# Reshaping a minibinder against bacterial heat shock protein 15

The target, bacterial heat shock protein 15: MPAVESLRLDKWLWAARFFKTRKLAAEAVSGGKVHLNNQRTKPGKEISIGATLSIHKDQYSWDITVTGLNSQRRPASEAALLYEETAESREKRQQLIIRQREEQANSEHFERPSKPNKKDRRLIHRFKRG

The starting design, an 87-residue minibinder: GPSPRERFMRAFYRLWDAGLQIMNAIGDDDDDELAMIRNEFQDRLEELVEEGGSIAELERAFRNFERRIRRRMAEKRRQQQQQHQHQ

Here is the predicted structure of the unmutated complex.
Amino acid sequence: MPAVESLRLDKWLWAARFFKTRKLAAEAVSGGKVHLNNQRTKPGKEISIGATLSIHKDQYSWDITVTGLNSQRRPASEAALLYEETAESREKRQQLIIRQREEQANSEHFERPSKPNKKDRRLIHRFKRG
Amino acid sequence: GPSPRERFMRAFYRLWDAGLQIMNAIGDDDDDELAMIRNEFQDRLEELVEEGGSIAELERAFRNFERRIRRRMAEKRRQQQQQHQHQ
Repeated sequence: MPAVESLRLDKWLWAARFFKTRKLAAEAVSGGKVHLNNQRTKPGKEISIGATLSIHKDQYSWDITVTGLNSQRRPASEAALLYEETAESREKRQQLIIRQREEQANSEHFERPSKPNKKDRRLIHRFKRG
Repeated sequence: GPSPRERFMRAFYRLWDAGLQIMNAIGDDDDDELAMIRNEFQDRLEELVEEGGSIAELERAFRNFERRIRRRMAEKRRQQQQQHQHQ
């Protein structure tokens, strides 16, 4: 397998499965939702193993270190091998999810009929594991 | 011999890789429709893993992916030929 030494940030974000398309990844970077090494950046910036990323989407964030480079979008279990998330980032996001569920459970009645479905769970899985 | 789960996962990876080979041969950099066809195929394959789907369902997803790709590529060729012939 040929070694990849650097790769565009937008392509990496797509391959690691943080975004469904390179265009969406590029928009997120340009909009300041993705920081590289604690700085704003541009979608075409090349990154290497060891780079740190802060990724914000919706109400959640991920703080990760790039541990692999691949220009192809692989299945989720393989894509998850391209990065390591900090324990602090994971815990923070889990606590936010718990608080939101508790707030909804304490919000009585009226307009809260539905249960979580497979689509909602799959979306969360995608952002955690790529 | 291999277990049913092992056979399923072998088929999953084989079809995933076959899809990548098709997309790489096309060079799909700028076509949003091709990108969405790929994404939907990949999502369907992973959905089948999570739901406990069958090899037949994996193969059907791949045939649908191939058909959609062929249809889109034929459409692009007709558009290019029409632009060429219209002066």

The site was rich in lysine and arginine, and two binder helices covered it. Helix 1 lay along the target loop from Gln72 to Pro75. Binder Phe12 and Tyr13 rested on target Pro75, while binder Trp16 lay against target Arg74 and Pro75 and hydrogen-bonded to the Arg73 backbone. Helix 2 supplied acidic side chains: binder Asp32, Asp43, Glu46 and Glu47 paired with target Lys23, Lys20, Arg17 and Arg122, respectively.

All structures and binding changes here were computed predictions, not experimental observations. Each trial applied two swaps to the baseline, the best design up to that point, so each outcome belonged to the pair.

## Trial 1: N24Y and D32H

N24Y with D32H was predicted to weaken binding. Binder Asn24 had hydrogen-bonded to target Gln72, and binder Asp32 had formed a salt bridge with target Lys23. Tyrosine is much bulkier than asparagine, and histidine lacks a negative charge, so both links may have suffered. The variant could not be placed reliably on the target, leaving its contacts unknown.

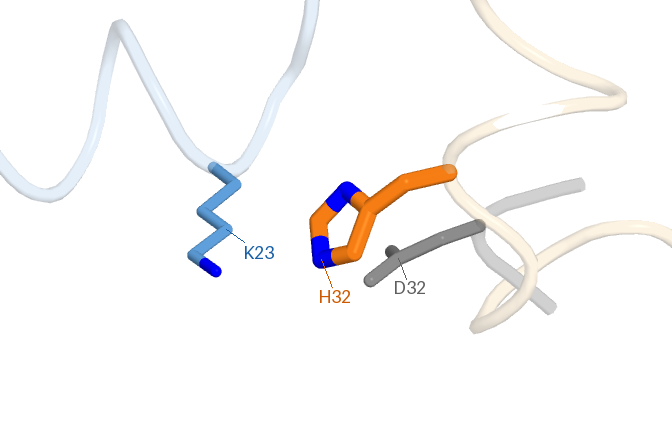
D32H beside target Lys23, with the old side chain gray, the new one orange and the target residue blue. Here and below, any dashes link polar atoms that lie close in one sampled model; only those that persist from model to model count as bonds in the text.

## Trial 2: D32N and Q42R

The variant carrying D32N and Q42R was a poorer predicted binder. Asparagine kept the shape of binder Asp32 but removed the charge facing target Lys23. Binder Gln42 had grazed target Arg17 and Arg73, where another arginine could be repelled. Without a dependable modelled complex, both explanations remained inferences.

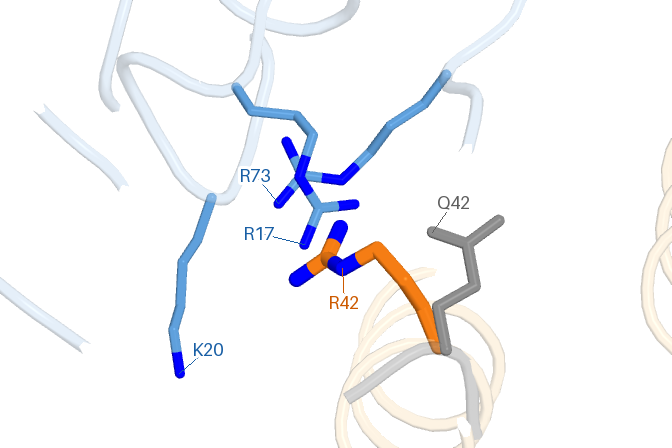
Q42R with target Arg17, Lys20 and Arg73, the variant overlaid on the baseline pose.

## Trial 3: D17E and E46A

Together, D17E and E46A were predicted to impair binding. Binder Glu46 had made a salt bridge to target Arg17 and a hydrogen bond to the target Ala76 backbone, and an alanine side chain can make neither. D17E preserved the charge that paired with target Arg74 but lengthened its reach. The new arrangement was uncertain.

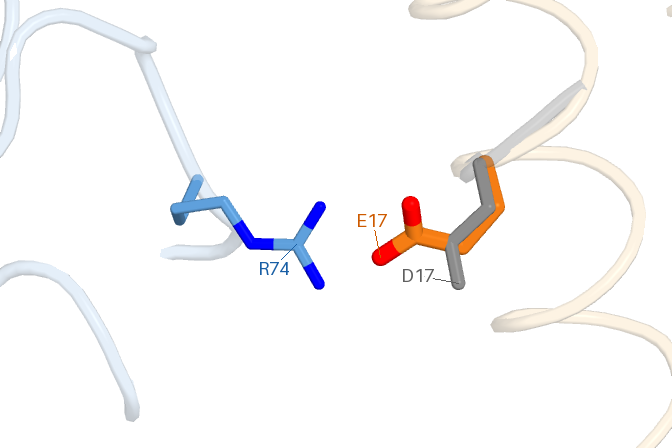
D17E with target Arg74, the variant overlaid on the baseline pose.

## Trial 4: Q42K and E46D

With Q42K and E46D, the design was predicted to bind more weakly. No reliable pose emerged. Lysine added positive charge near target Arg17 and Arg73, while aspartate, one methylene shorter than glutamate, may have been unable to reach both target Arg17 and Ala76.

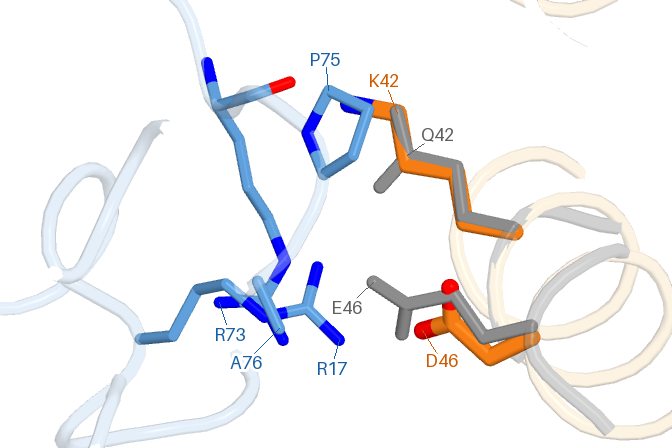
E46D and Q42K with target Arg17, Arg73, Pro75 and Ala76, overlaid on the baseline pose.

## Trial 5: W16L and E47W

W16L and E47W gave a poorer predicted binder. Leucine lacks both the broad ring that binder Trp16 had laid against the target loop and the NH that could bond to its backbone. E47W removed the acid paired with target Arg122. Either loss could have mattered, and the variant's placement was unresolved.

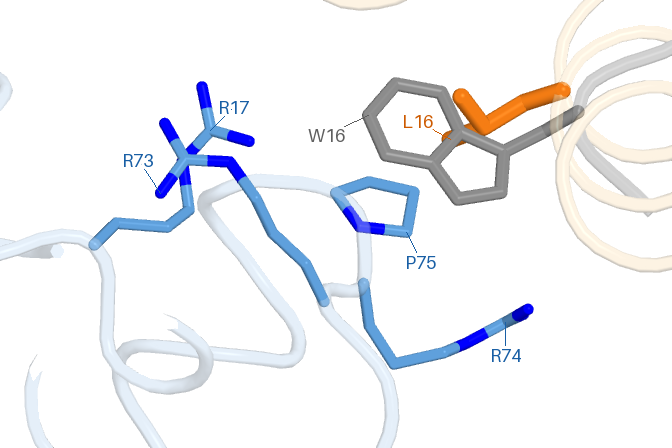
W16L with target Arg17, Arg73, Arg74 and Pro75, overlaid on the baseline pose.

## Trial 6: W16F and G19A

Combining W16F with G19A was predicted to weaken binding. Phenylalanine retained an aromatic ring but offered no side-chain donor for the target Arg73 backbone. Binder Gly19 had made no lasting target contact, and with no trustworthy pose, the effect of adding a methyl group there was unclear.

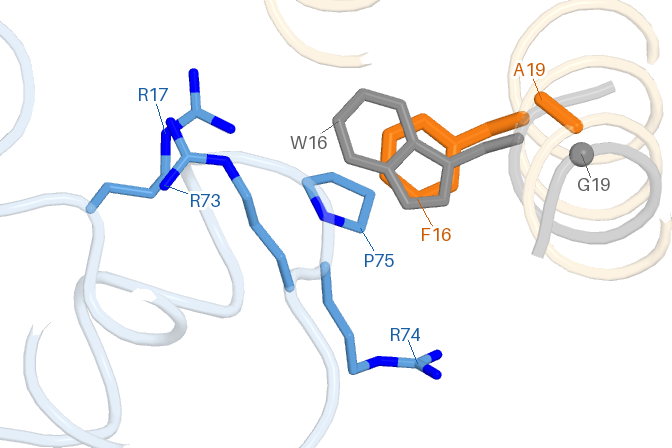
W16F and G19A with target Arg17, Arg73, Arg74 and Pro75.

## Trial 7: R38K and N64I

R38K with N64I was predicted to improve binding, and both swaps entered the baseline. Binder Arg38 had leaned on target Trp14, whereas lysine held no persistent contact. Binder position 64, on helix 3, had none before or after. The contacts therefore did not explain the gain.

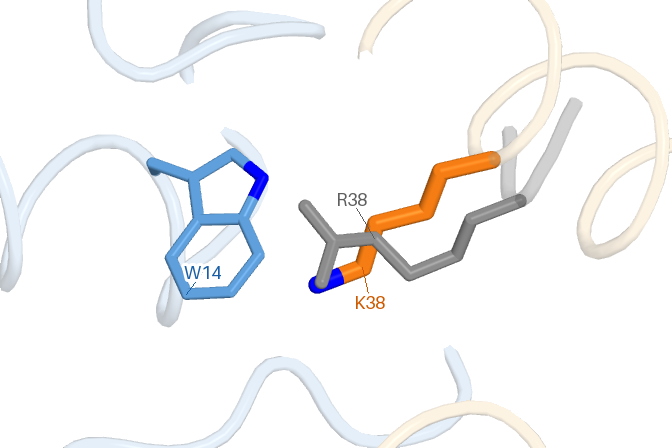
R38K beside target Trp14.

## Trial 8: W16F and D43S

The design bearing W16F and D43S was predicted to bind much more weakly. These swaps removed the donor to the target Arg73 backbone and the charge paired with target Lys20. Loosening both helices at once might account for the large effect, although the complex could not be modelled with confidence.

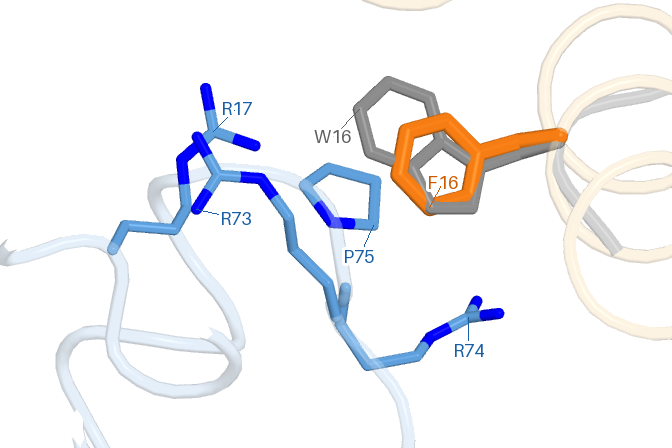
W16F with target Arg17, Arg73, Arg74 and Pro75, overlaid on the baseline pose.

## Trial 9: D32Y and E46M

D32Y and E46M were predicted to impair binding severely. In this baseline, binder Asp32 only brushed target Lys23, but binder Glu46 still held target Arg17 and the Ala76 backbone. Methionine offers similar length without a carboxylate, making E46M a plausible contributor. The new contacts could not be established.

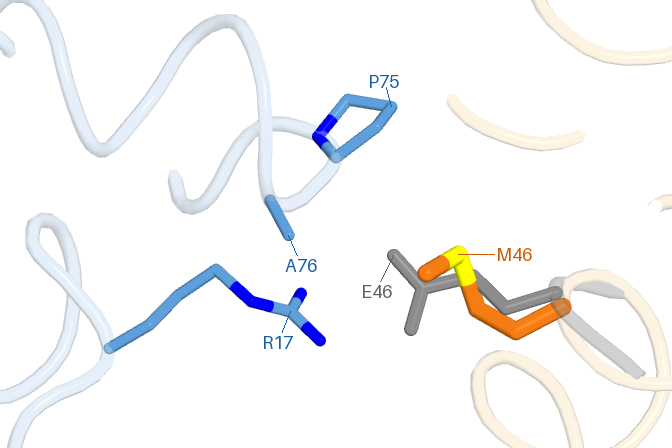
E46M with target Arg17, Pro75 and Ala76, overlaid on the baseline pose.

## Trial 10: D17A and E50P

Introducing D17A and E50P produced a poorer predicted binder. Alanine could not keep the salt bridge from binder Asp17 to target Arg74. Binder Glu50 had no stable target partner, but proline lacks a backbone NH and may have distorted helix 2. How this variant sat on the target was uncertain.

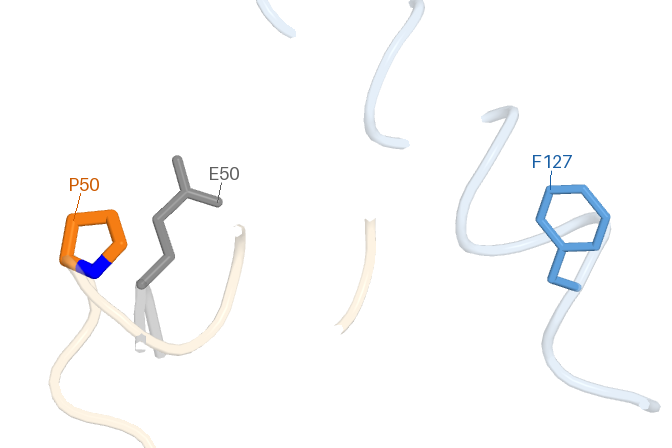
E50P with target Phe127.

## Trial 11: D32E and K38Q

Together, D32E and K38Q were predicted to strengthen binding, and the variant became the baseline, retaining N64I. The longer binder Glu32 settled against target Lys23, which aspartate had only skimmed, and binder Gln38 lightly touched target Trp14. Elsewhere, binder Asp29 gained a salt bridge to target Lys11, and binder Gln42 gained a hydrogen bond to the target Arg73 backbone. A longer acid and one less positive charge may have let the binder fit this basic surface more closely.

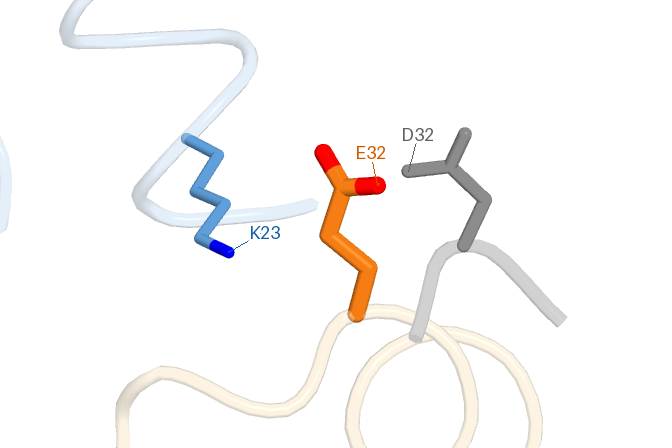
D32E beside target Lys23.

## Trial 12: W16M and E46L

W16M with E46L made a far poorer predicted binder. Neither hydrophobic replacement could reproduce the hydrogen bonds to the backbone of target Arg73 and Ala76, nor could leucine pair with target Arg17. Those losses were a likely cause, though no credible pose was available to check.

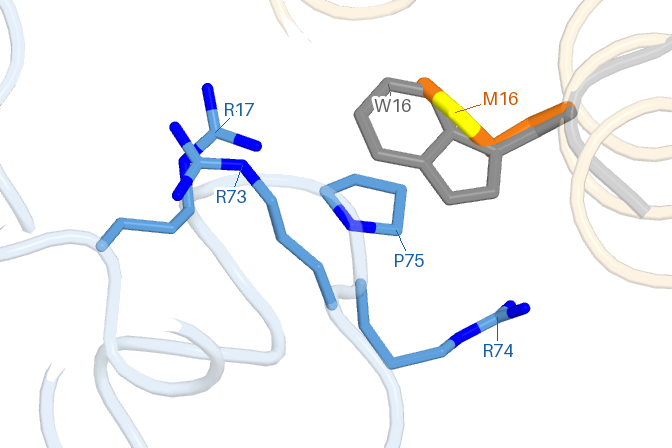
W16M with target Arg17, Arg73, Arg74 and Pro75, overlaid on the baseline pose.

## Trial 13: W16N and Q42Y

The swaps W16N and Q42Y were predicted to weaken binding greatly. Binder Gln42 had by now nestled against target Arg73, hydrogen-bonding to both its backbone and its side chain. Tyrosine probably fitted that role poorly, while asparagine gave up most of the packing surface of binder Trp16. The variant had no well-defined placement.

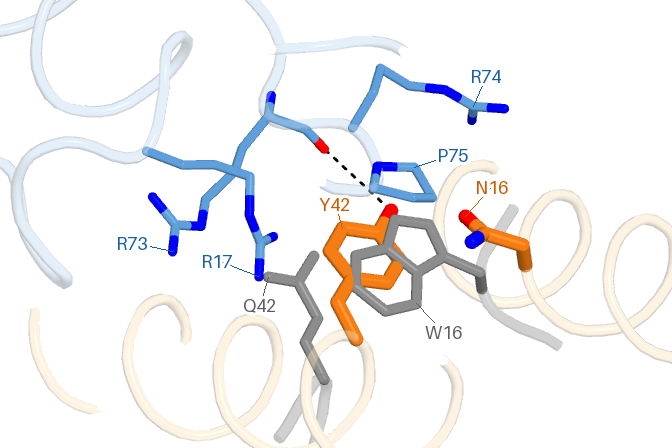
Q42Y and W16N with target Arg17, Arg73, Arg74 and Pro75.

## Trial 14: W16F and L20N

W16F with L20N left predicted binding essentially unchanged, and the baseline was kept. Binder Phe16 preserved the packing against target Arg74 and Pro75 but lost the hydrogen bond to the Arg73 backbone. Binder Asn20 now bonded to that backbone, replacing a leucine that had rested on target Arg74. Binder Glu46 also gained contact with target Pro75.

W16F had accompanied weaker predicted binding in trials 6 and 8. The contrast suggested compensation here, with two residues sharing the packing and hydrogen bonding that tryptophan had provided alone.

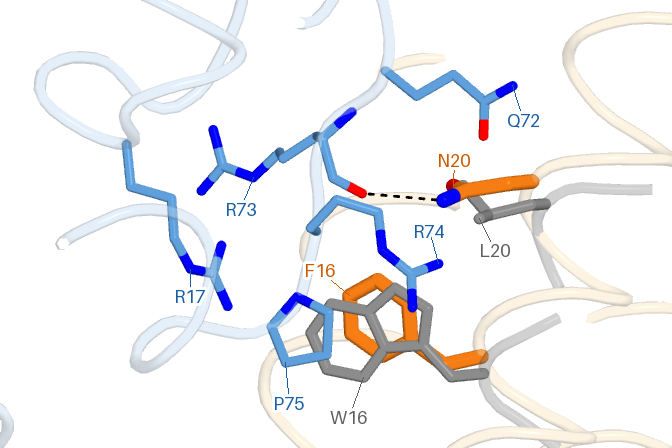
W16F and L20N with target Arg17 and Gln72 through Pro75.

## Trial 15: Q38R and E66Q

With Q38R and E66Q, the design was predicted to bind far more weakly. Binder Arg38 regained its packing against target Trp14, but binder Asp29 lost its salt bridge to target Lys11, binder Glu32 its packing against target Lys23, and binder Gln42 its bond to the target Arg73 backbone. Binder position 66 made no sustained contact in either form. The large, positive arginine may have bought one local contact at the expense of the wider fit.

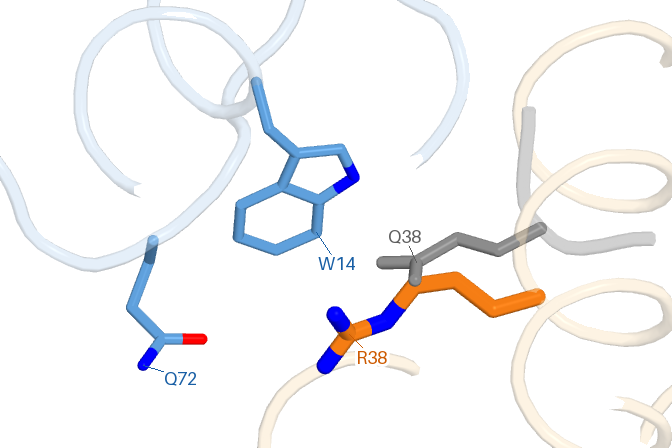
Q38R with target Trp14 and Gln72.

## Trial 16: F12M and D17S

F12M and D17S were predicted to impair binding. Methionine did not maintain the contact between binder Phe12 and target Pro75, a ring well suited to an aromatic partner. Serine reduced the salt bridge with target Arg74 to a glancing touch. A new bridge from binder Glu47 to target Arg126 apparently did not make up the difference.

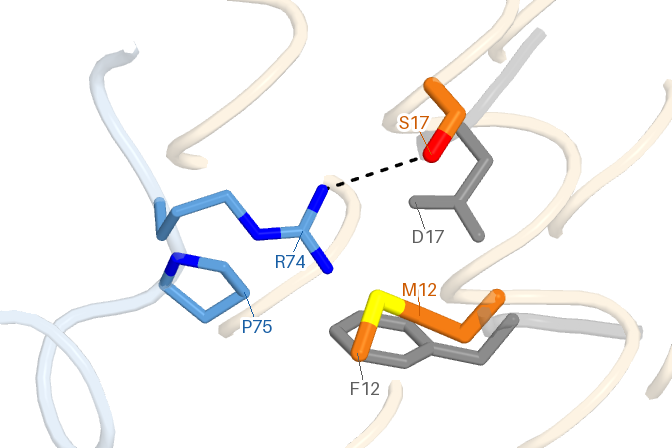
D17S and F12M with target Arg74 and Pro75.

## Trial 17: D30S and E46V

The variant with D30S and E46V was a much poorer predicted binder. Asp30, in a binder loop, had paired with target Arg22, and binder Glu46 with target Arg17. Both charges disappeared, along with the acceptor for the target Ala76 backbone. Valine also tends to suit helices poorly. Any of these could have contributed, as the bound arrangement remained undetermined.

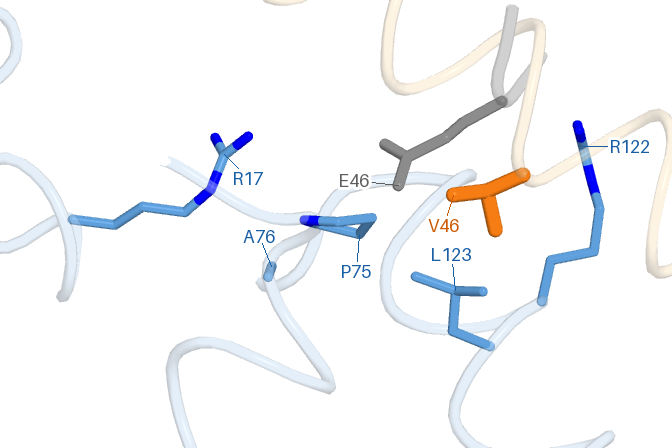
E46V with target Arg17, Pro75, Ala76, Arg122 and Leu123, overlaid on the baseline pose.

## Trial 18: E40D and D43E

E40D with D43E was predicted to strengthen binding greatly, and both swaps were kept. Binder position 40 had no consistent target contact either way, and position 43 merely exchanged a faint contact with target Arg17 for one with Lys20. Farther off, binder Glu32 gained a hydrogen bond and packing with target Thr21, while binder Asn39 lost its bond to the target Lys20 backbone. Helix 2 may have shifted, but these contacts did not fully explain so large a gain.

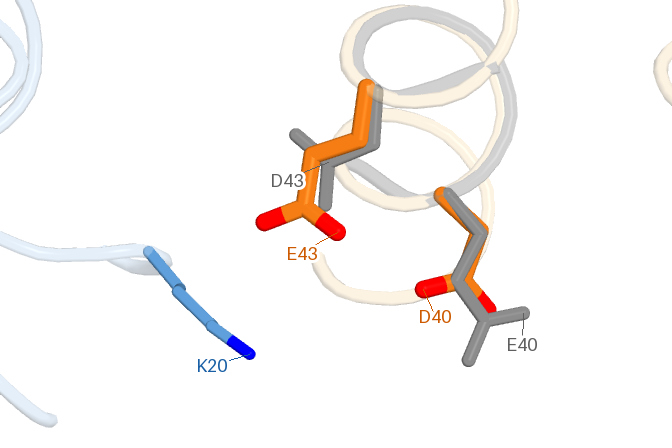
D43E and E40D with target Lys20, the old binder overlaid on the new pose.

## The resulting design

The best design came from trial 18: GPSPRERFMRAFYRLWDAGLQIMNAIGDDDDEELAMIQNDFQERLEELVEEGGSIAELERAFRIFERRIRRRMAEKRRQQQQQHQHQ

It differed from the start by D32E, R38Q, E40D, D43E and N64I. It was predicted to bind far more tightly, and its interface was modelled with confidence.

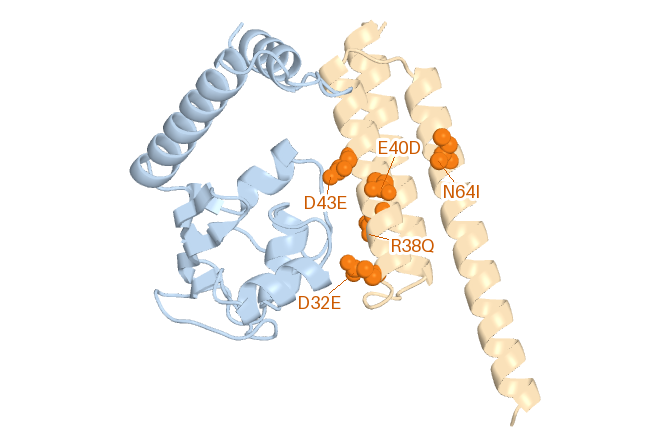
The whole final complex, with the target pale blue, the binder pale orange and the side chains changed from the start as orange spheres.

## What the target wanted from a binder

On binder helix 1, the predictions favored aromatic packing against the target loop, combined with a hydrogen bond to the target Arg73 backbone. Binder Trp16 supplied both, and Phe16 with Asn20 was a comparable alternative. Binder Phe12 and the untested Tyr13 covered target Pro75, while binder Asp17 and Asn24 provided polar partners for target Arg74 and Gln72.

On helix 2 and the loop before it, the predictions favored acids of suitable reach: binder Glu46 for target Arg17 and Ala76, binder Glu32 for target Thr21 and Lys23, and binder Asp29 and Asp30 for target Lys11 and Arg22. Neutral glutamine suited binder positions 38 and 42, and Asp40 with Glu43 was favored as a pair, for unclear reasons.

Although paired swaps left individual contributions uncertain, the predictions argued against replacing binder Glu46 or Asp17, removing the acid at position 32, placing arginine at 38, putting a positive or bulky residue at 42, or giving up the Trp16 hydrogen bond without supplying another.